The binder, a nanobody, covers a patch of a GCN5-related N-acetyltransferase from Pseudomonadota where a strand runs beside a helix and the loop leading into it. Every structure here is computed, and every verdict on binding is drawn from those models, with nothing measured.

Target sequence: MLKNANLTITAWDGEILVGISRSLTDFAYVAYLADLAVDQQYQRTGIGKQLIEETKSRLRLECMIVLLAAPKANEYYGHIGFEHNPRAWTLKK

Starting nanobody: QLQLVESGGGLVQAGGSMRLSCAASGTSSLGSVGWHRQAPGKQRELVAKIYLDDIDYDDSVKGRFTISRDNTKNTVYLQMNSLKVEDTAVYYCAATESSYVIRNYWGQGTQVTVSS

Modelled complex:
């Protein structure tokens, strides 16, 4: 995933990487948010939301951000503005 | 480079009030901003954070402290009411800048001492 992501935002405290978001996107229609991780000590600092906002700011206004939440994070994304979409479909290979 | 300077600390009696200010300077736009504190012998802990419309407080200060920001002045405030002796600490301003490489910056700290 990391080598194929074309929109990456990082967050740092000094020399320490404390957060990252990685997306696959055409910048115009859709961005798939493949990875969002924030160091536990920094999870209440707003860095998670900022990673997403910096991603948003680099996409066209109409571009939709899409993700599949890990089971333990399923409710987190609603608190930061994502909508649960019942029209999503997955195909297992 | 973003620089943060805290002011407003000092000595206050328990039950009193105090307002801290954090002036940000540099060419960057402010992202997430907040206040942390470190009491002697303890680890630095988050007190309050503001990012866009999200405001969060540590449970120990909820209802007593209010964080606010003035984007036109690049200044963040912490209004501290009903101060308790356990609020005694060095208070640090922290802020990020808007960037695809987000860096977190710290101020030098301001001492708050609450006496009984």
């Amino acid at each position: 995933m990391l080598k194929n992501a074309n929109l990456t935002i990082t967050a740092w405290d000094g020399e320490i990487l404390v957060g990252i978001s990685r997306s696959l996107t055409d910048f115009a229609y859709v961005a798939y948010l493949a990875d969002l991780a924030v160091d536990q000590q920094y999870q209440r600092t707003g860095i998670g939301k900022q990673l997403i906002e910096e991603t948003k700011s680099r996409l066209r206004l109409e571009c939709m951000i899409v993700l599949l939440a890990a089971p333990k994070a399923n409710e987190y994304y609603g608190h930061i503005g994502f909508e649960h979409n019942p029209r999503a479909w997955t195909l297992k290979k | 480079q973003l620089q943060l300077v805290e002011s407003g600390g000092g000595l206050v009696q328990a039950g009193g009030s105090m307002r801290l200010s954090c002036a940000a300077s540099g060419t960057s736009s402010l992202g997430s901003v907040g206040w942390h504190r470190q009491a002697p012998g303890k680890q630095r802990e988050l007190v309050a954070k503001i990012y866009l419309d999200d405001i969060d407080y540590d449970d120990s200060v909820k209802g007593r402290f209010t964080i606010s920001r003035d984007n036109t002045k690049n200044t963040v405030y912490l209004q501290m009411n009903s101060l308790k002796v356990e609020d005694t600490a060095v208070y640090y301003c922290a802020a990020t800048e808007s960037s695809y490489v987000i860096r977190n910056y710290w101020g030098q700290g301001t001492q708050v001492t609450v006496s009984s």

Numbering is sequential along each chain, without an antibody scheme. The nanobody's CDR3 loop follows the target's strand from Ile9 to Asp13, while CDR1 and CDR2 meet its Arg44–Gly46 loop and the helix that follows. Each mutant is made from, and compared with, the current lead, initially the starting nanobody.

## Mutant 1: CDR3

Does E97G/Y100Q/R103L weaken binding?

Result: Yes, predicted binding is far weaker. In the current lead, Glu97 hydrogen-bonds through its backbone to target Gln50, Tyr100 rests against target Ile9 and Arg58, and Arg103 bonds to the backbone of target Gly14. The mutant cannot be placed reliably on the target, and no single mutation can be blamed.

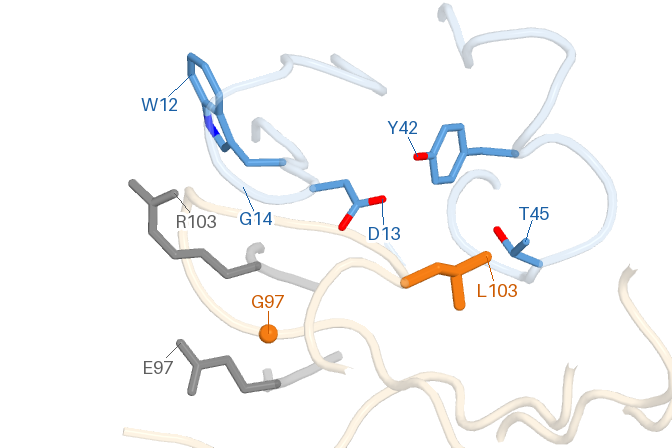
R103L and E97G overlaid on the earlier pose near target Trp12, Asp13 and Gly14, with old side chains gray, new ones orange and target residues blue. Throughout, dashed lines are the polar contacts of just the one model drawn; the text counts only contacts that most of the models share.

## Mutant 2: CDR1 and CDR3

What happens to binding if we go with S32N/Y100S/N104R?

Result: It is predicted to improve. Asn32 keeps serine's hydrogen bond to the backbone of target Thr45 and adds one to target Gly46. Ser100 gives up tyrosine's packing but retains the backbone bond to target Thr10. Arg104, still paired with the backbone of target Trp12, gains a salt bridge to the target's Asp13 and reaches its Tyr42 and Thr45. Their contributions cannot be separated, and all three enter the current lead.

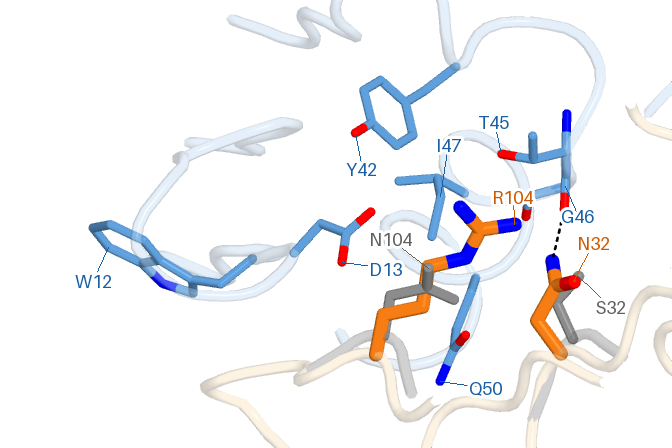
N104R and S32N with target Asp13, Tyr42, Thr45 and Gly46.

## Mutant 3: position 98

Does S98Y weaken the interaction between the binder and the target?

Result: Yes, it greatly weakens the modelled interaction. Ser98 in CDR3 only grazes target Gln50 and Glu54, and with tyrosine no dependable binding pose emerges. A large ring may fit poorly beside this helix.

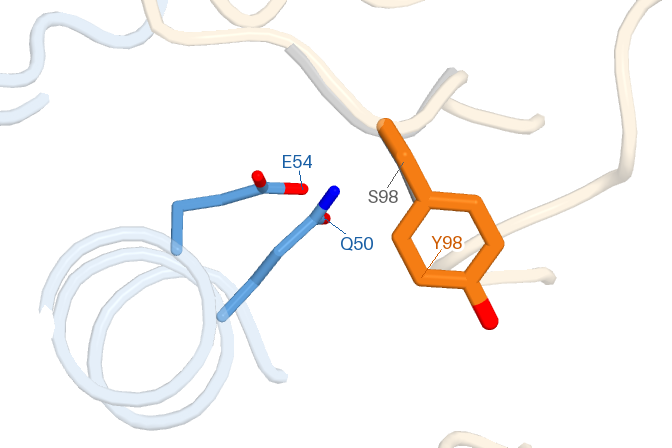
S98Y beside target Gln50 and Glu54.

## Mutant 4: CDR3

Does T96Q/S99Y/I102Q weaken binding?

Result: Yes, severely, according to the prediction. In the current lead, Thr96 hydrogen-bonds to target Gln50, the Ser99 backbone bonds to target Glu54, and Ile102 nestles among target Ile9, Ala11 and Leu51. The mutant has no convincing pose. Polar glutamine in that greasy spot is a plausible cause, though it is not tested alone.

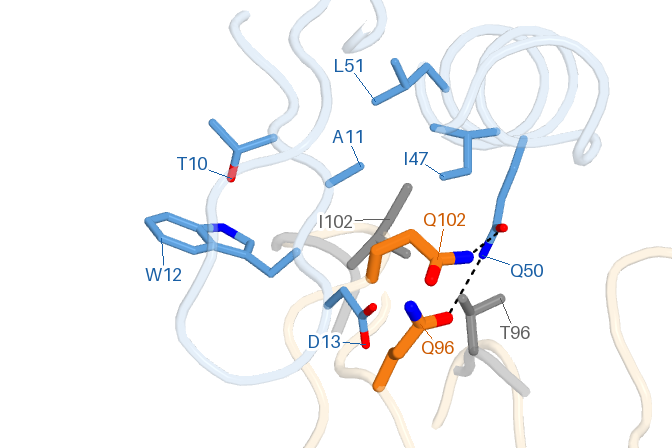
I102Q and T96Q with target Ala11, Gln50 and Leu51.

## Mutant 5: position 52

What happens to binding with L52N?

Result: Predicted binding gets much weaker. Leu52 in CDR2 lies against target Glu53, and asparagine leaves the binder's placement uncertain. Glutamate has a hydrocarbon stem, which leucine may cover better than a short polar side chain can.

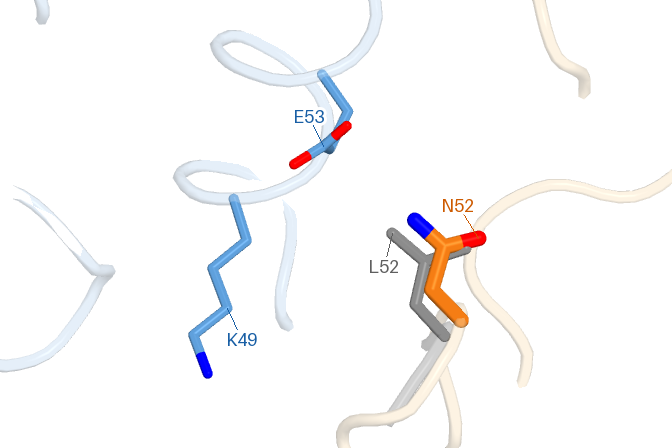
L52N near target Lys49 and Glu53.

## Mutant 6: position 96

Does T96S weaken the interaction?

Result: Yes, the computed interaction weakens sharply. Thr96 in CDR3 hydrogen-bonds to target Gln50, and although serine keeps a hydroxyl, no reliable complex is found. Threonine's methyl group may orient that hydroxyl or steady the base of the loop.

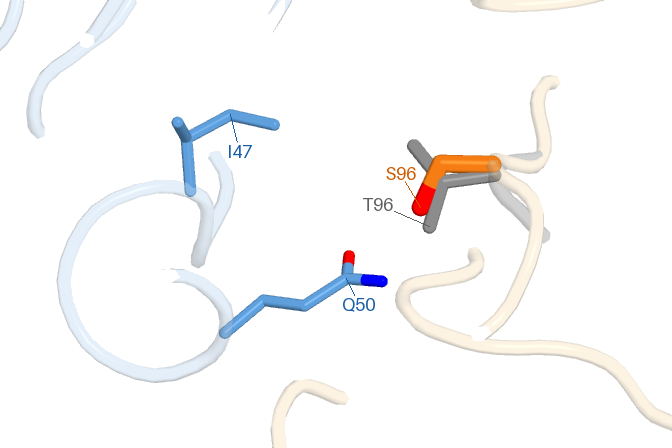
T96S overlaid on the earlier pose, near target Ile47 and Gln50.

## Mutant 7: position 52

Does L52D weaken binding?

Result: Yes, a large loss is predicted. Aspartate puts a negative charge where binder Leu52 touches the acidic target Glu53, and the pose becomes unclear. Repulsion may contribute, but neutral asparagine also fails, so losing leucine's nonpolar surface is the likelier shared cause.

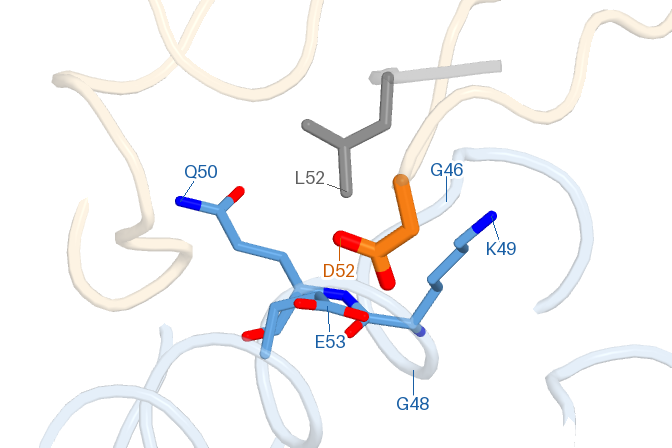
L52D overlaid on the earlier pose, near target Lys49, Gln50 and Glu53.

## Mutant 8: position 31

What happens to binding if we choose G31L?

Result: It improves in the model. Gly31 in CDR1 brushes target Gln50, and leucine makes only light contact with that residue and target Glu54. Next door, however, binder Asn32 gains a hydrogen bond to target Gln50. The benefit may be indirect, with a less flexible residue settling the loop. G31L joins the current lead.

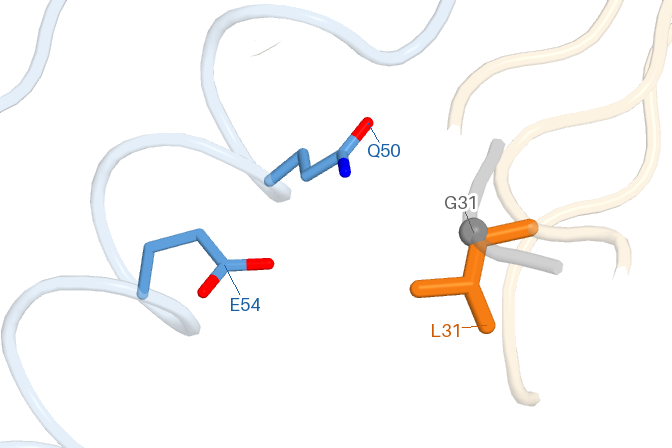
G31L beside target Gln50 and Glu54.

## Mutant 9: position 100

Does S100D weaken the interaction between binder and target?

Result: Yes, it weakens the predicted interaction. Asp100 in CDR3 keeps serine's backbone bond to target Thr10 and forms no salt bridge with nearby target Arg58. The unchanged contacts do not explain the loss.

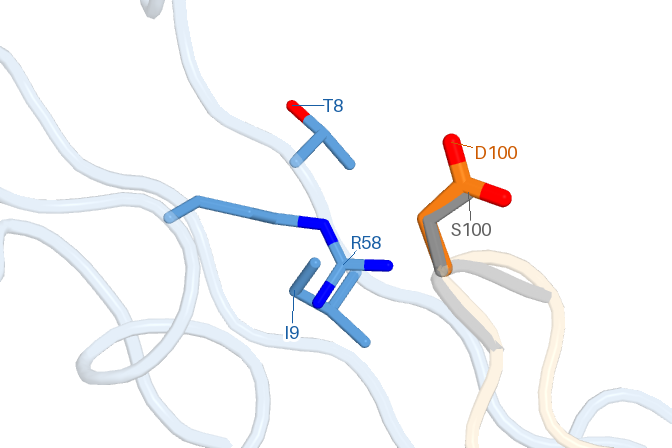
S100D near target Thr8, Ile9 and Arg58.

## Mutant 10: CDR1 and CDR3

Does N32S/V33I/S100Y weaken binding?

Result: Yes, binding is expected to be far weaker. In the current lead, Asn32 bonds to target Thr45, Gly46 and Gln50, Val33 has no lasting target contact, and Ser100 pairs with the backbone of target Thr10. Two mutations restore starting residues, yet the combination yields no trustworthy pose.

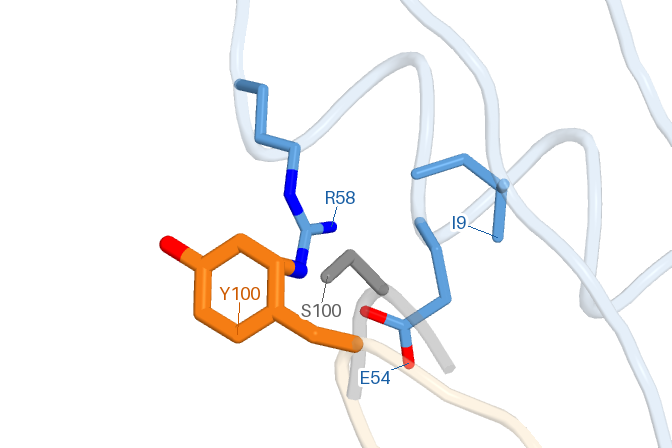
S100Y with target Ile9, Glu54 and Arg58.

## Mutant 11: position 102

What happens to binding if we go with I102W?

Result: Modelled binding gets much weaker. Ile102 in CDR3 fits between the target's strand and helix, while its backbone bonds to target Thr10 and Trp12. Tryptophan is also hydrophobic but probably too bulky for that space, and the binder finds no clear position.

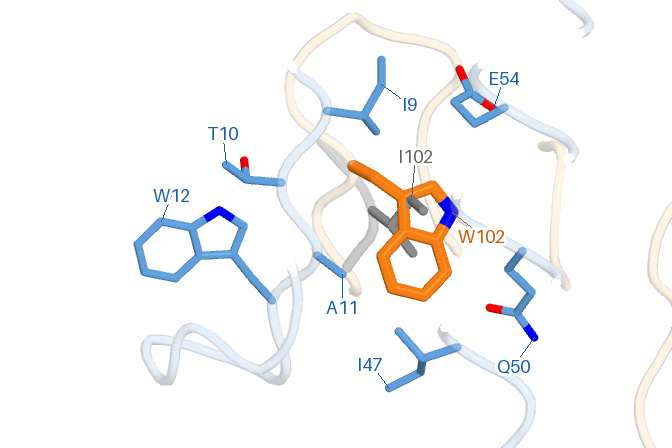
I102W among target Ile9, Ala11, Gln50 and Glu54.

## Mutant 12: position 32

Does N32S alone weaken the interaction?

Result: Yes, the predicted interaction is far weaker. Binder Asn32 links the target's loop backbone to its Gln50, and the shorter serine, which gives no dependable pose here, may not span those partners as well. This mutation could account for mutant 10 by itself. The starting nanobody does dock with Ser32, so the surrounding sequence seems to matter.

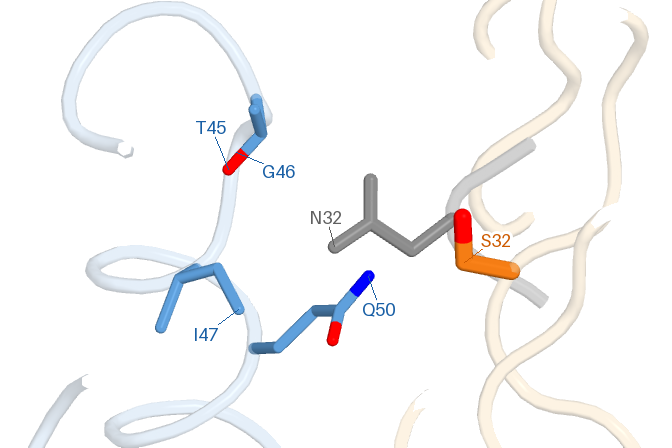
N32S beside target Thr45, Gly46 and Gln50.

## Mutant 13: CDR3

Does S100Y/V101G/R104L weaken binding?

Result: Yes, the computed loss is large. Tyr100 lacks serine's backbone bond to target Thr10, and Gly101, like valine, hardly meets the target. Leu104 contacts target Tyr42 in place of Thr45. Farther away, binder Asn32 lets go of target Gly46, and binder Asp53 loses its salt bridge to target Lys49. Glycine may loosen the strand pairing, but its effect is not isolated.

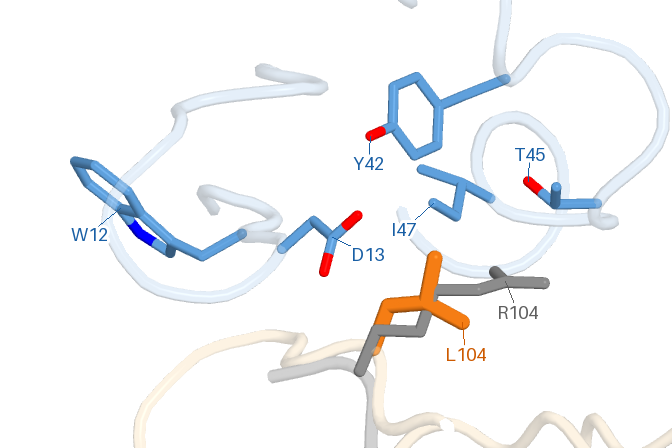
R104L with target Trp12, Asp13, Tyr42 and Thr45.

## Mutant 14: position 98

What happens to binding with S98Y, now that binder Leu31 is present?

Result: Predicted binding again gets much weaker. Binder Ser98 now hydrogen-bonds to target Glu54, and tyrosine leaves the pose unresolved. Failure in both backgrounds suggests that a small side chain suits this position.

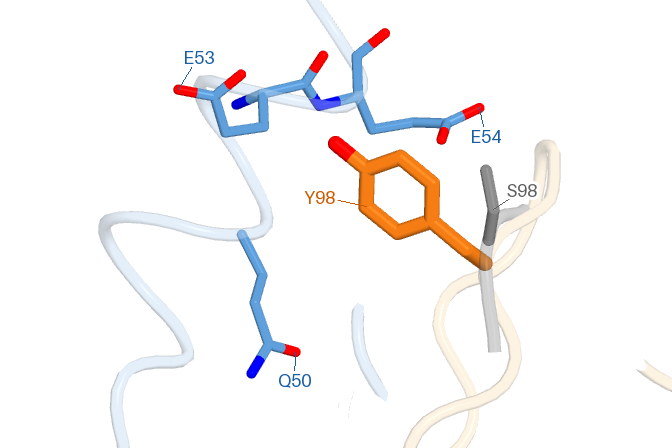
S98Y near target Gln50, Glu53 and Glu54.

## Mutant 15: CDR1 and CDR3

Does L30I/S98Y/R104L weaken the interaction?

Result: Yes, it greatly weakens the modelled interaction. Binder position 30 has no stable target contact either way, Tyr98 forfeits serine's bond to target Glu54, and Leu104 meets target Tyr42. Binder Asp58 gains a salt bridge to target Arg44, but the bonds from Asn32 to target Gly46 and from Asp53 to target Lys49 disappear. S98Y is the chief suspect, since it is damaging alone.

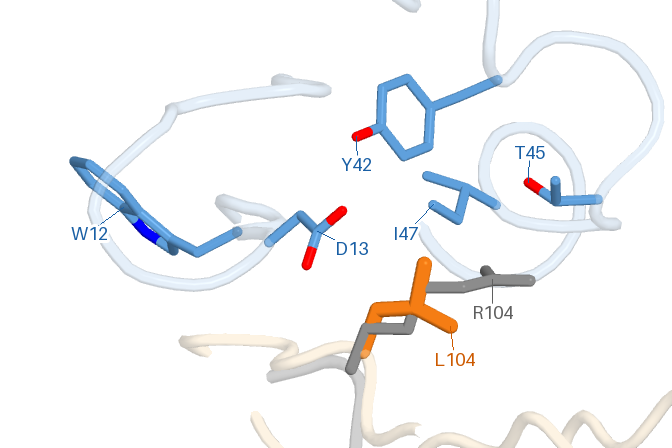
R104L near target Trp12, Asp13 and Tyr42.

## Mutant 16: position 100

Does S100T weaken binding?

Result: No, predicted binding looks unaffected. Threonine keeps the backbone bond to target Thr10 and adds packing against target Ile9 and Arg58. The extra contact brings no clear benefit, so the current lead keeps Ser100.

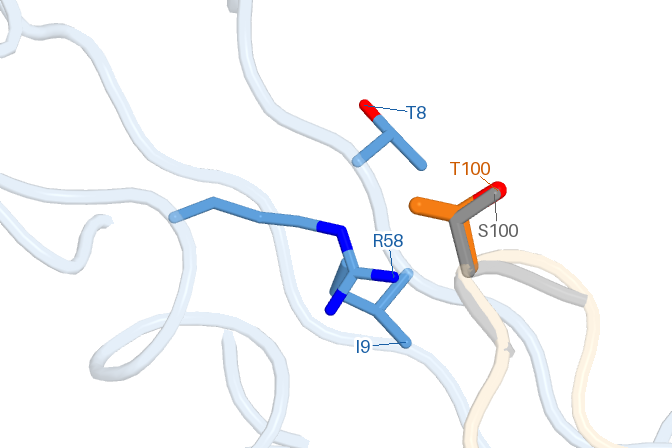
S100T with target Thr8, Ile9 and Arg58.

## Mutant 17: position 104

What happens to binding if we make only R104L?

Result: It is predicted to improve. In the current lead, Arg104 lies against target Asp13 and Thr45, without the salt bridge seen in mutant 2. Leucine preserves the backbone bond to target Trp12 and rests on target Asp13 and Tyr42, whose ring may favor a nonpolar neighbor. The gain comes even though binder Asn32 loses its bond to target Gln50. R104L joins the current lead, and the losses in mutants 13 and 15 appear to depend on its companion mutations.

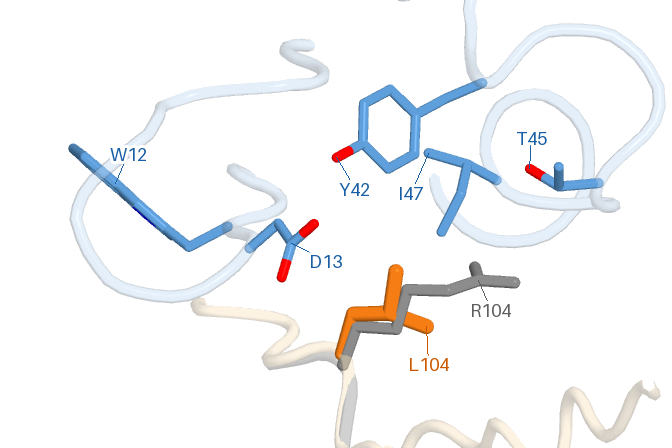
R104L beside target Asp13, Tyr42 and Thr45.

## Mutant 18: position 100

Does S100L weaken the interaction?

Result: No, the computed interaction is essentially unaffected. Leucine retains the backbone bond to target Thr10 and reaches target Ile9 and Arg58, while binder Ile102 loses touch with target Leu51. These changes may offset each other, and Ser100 stays.

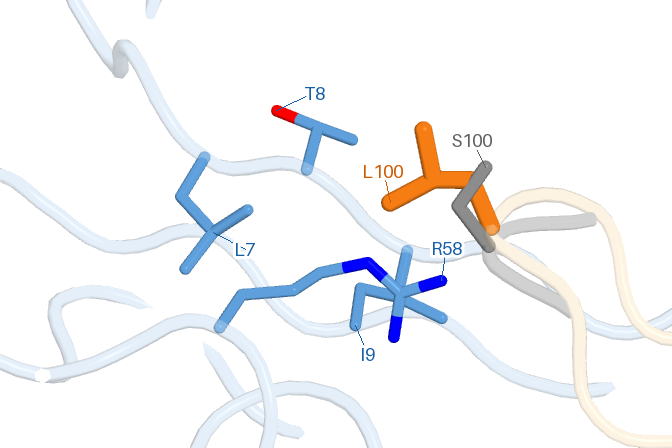
S100L near target Leu7, Ile9 and Arg58.

## Mutant 19: position 102

Does I102N weaken binding?

Result: Yes, predicted binding falls steeply. Asparagine offers a polar amide where binder Ile102 meets the nonpolar target Ile9, Ala11 and Leu51, and no credible pose results. Together with I102W, this suggests that both size and hydrophobicity matter here.

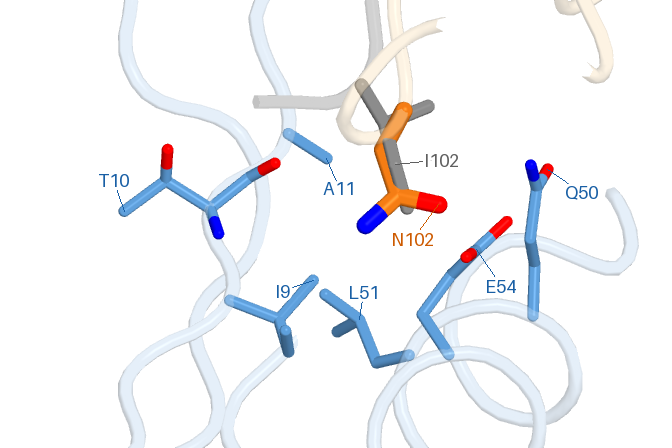
I102N overlaid on the earlier pose, among target Ile9, Ala11 and Leu51.

## What this target wants

The best design is mutant 17, which carries G31L/S32N/Y100S/N104L relative to the start and is predicted to bind far better, with a confidently modelled interface.

Final sequence: QLQLVESGGGLVQAGGSMRLSCAASGTSSLLNVGWHRQAPGKQRELVAKIYLDDIDYDDSVKGRFTISRDNTKNTVYLQMNSLKVEDTAVYYCAATESSSVIRLYWGQGTQVTVSS

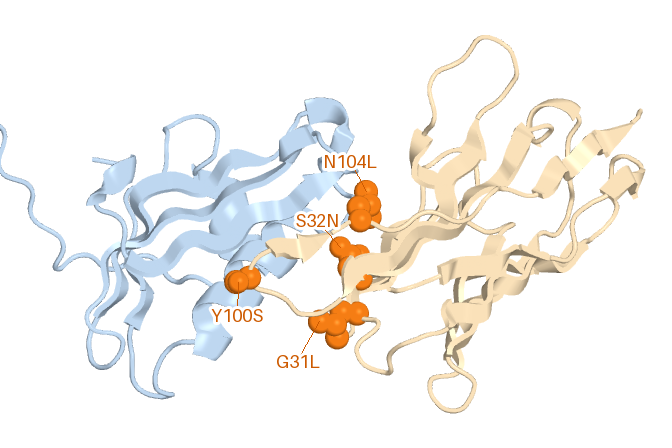
The final complex, with the target pale blue, the binder pale orange and side chains that differ from the start as orange spheres.

The predictions favor a CDR3 whose backbone pairs with target Thr10 and Trp12 through positions 100, 102 and 104. Along that stretch they prefer isoleucine at 102, between strand and helix, and leucine at 104, beside target Tyr42. Serine, threonine and leucine serve about equally at 100.

Against the target's helix and loop, the models favor the binder's Asn32, Thr96 and Ser98 for hydrogen bonds, Leu52 for packing, and leucine over glycine at 31. Binder Asp54 and Asp56 form salt bridges with target Lys49 and Arg44, and binder Tyr51 lies along the helix, though none of these is tested by mutation.

In the binder, the predictions argue against a polar or oversized residue at 102, tyrosine at 98, aspartate at 100, asparagine or aspartate at 52, and trimming position 32 or 96 to serine.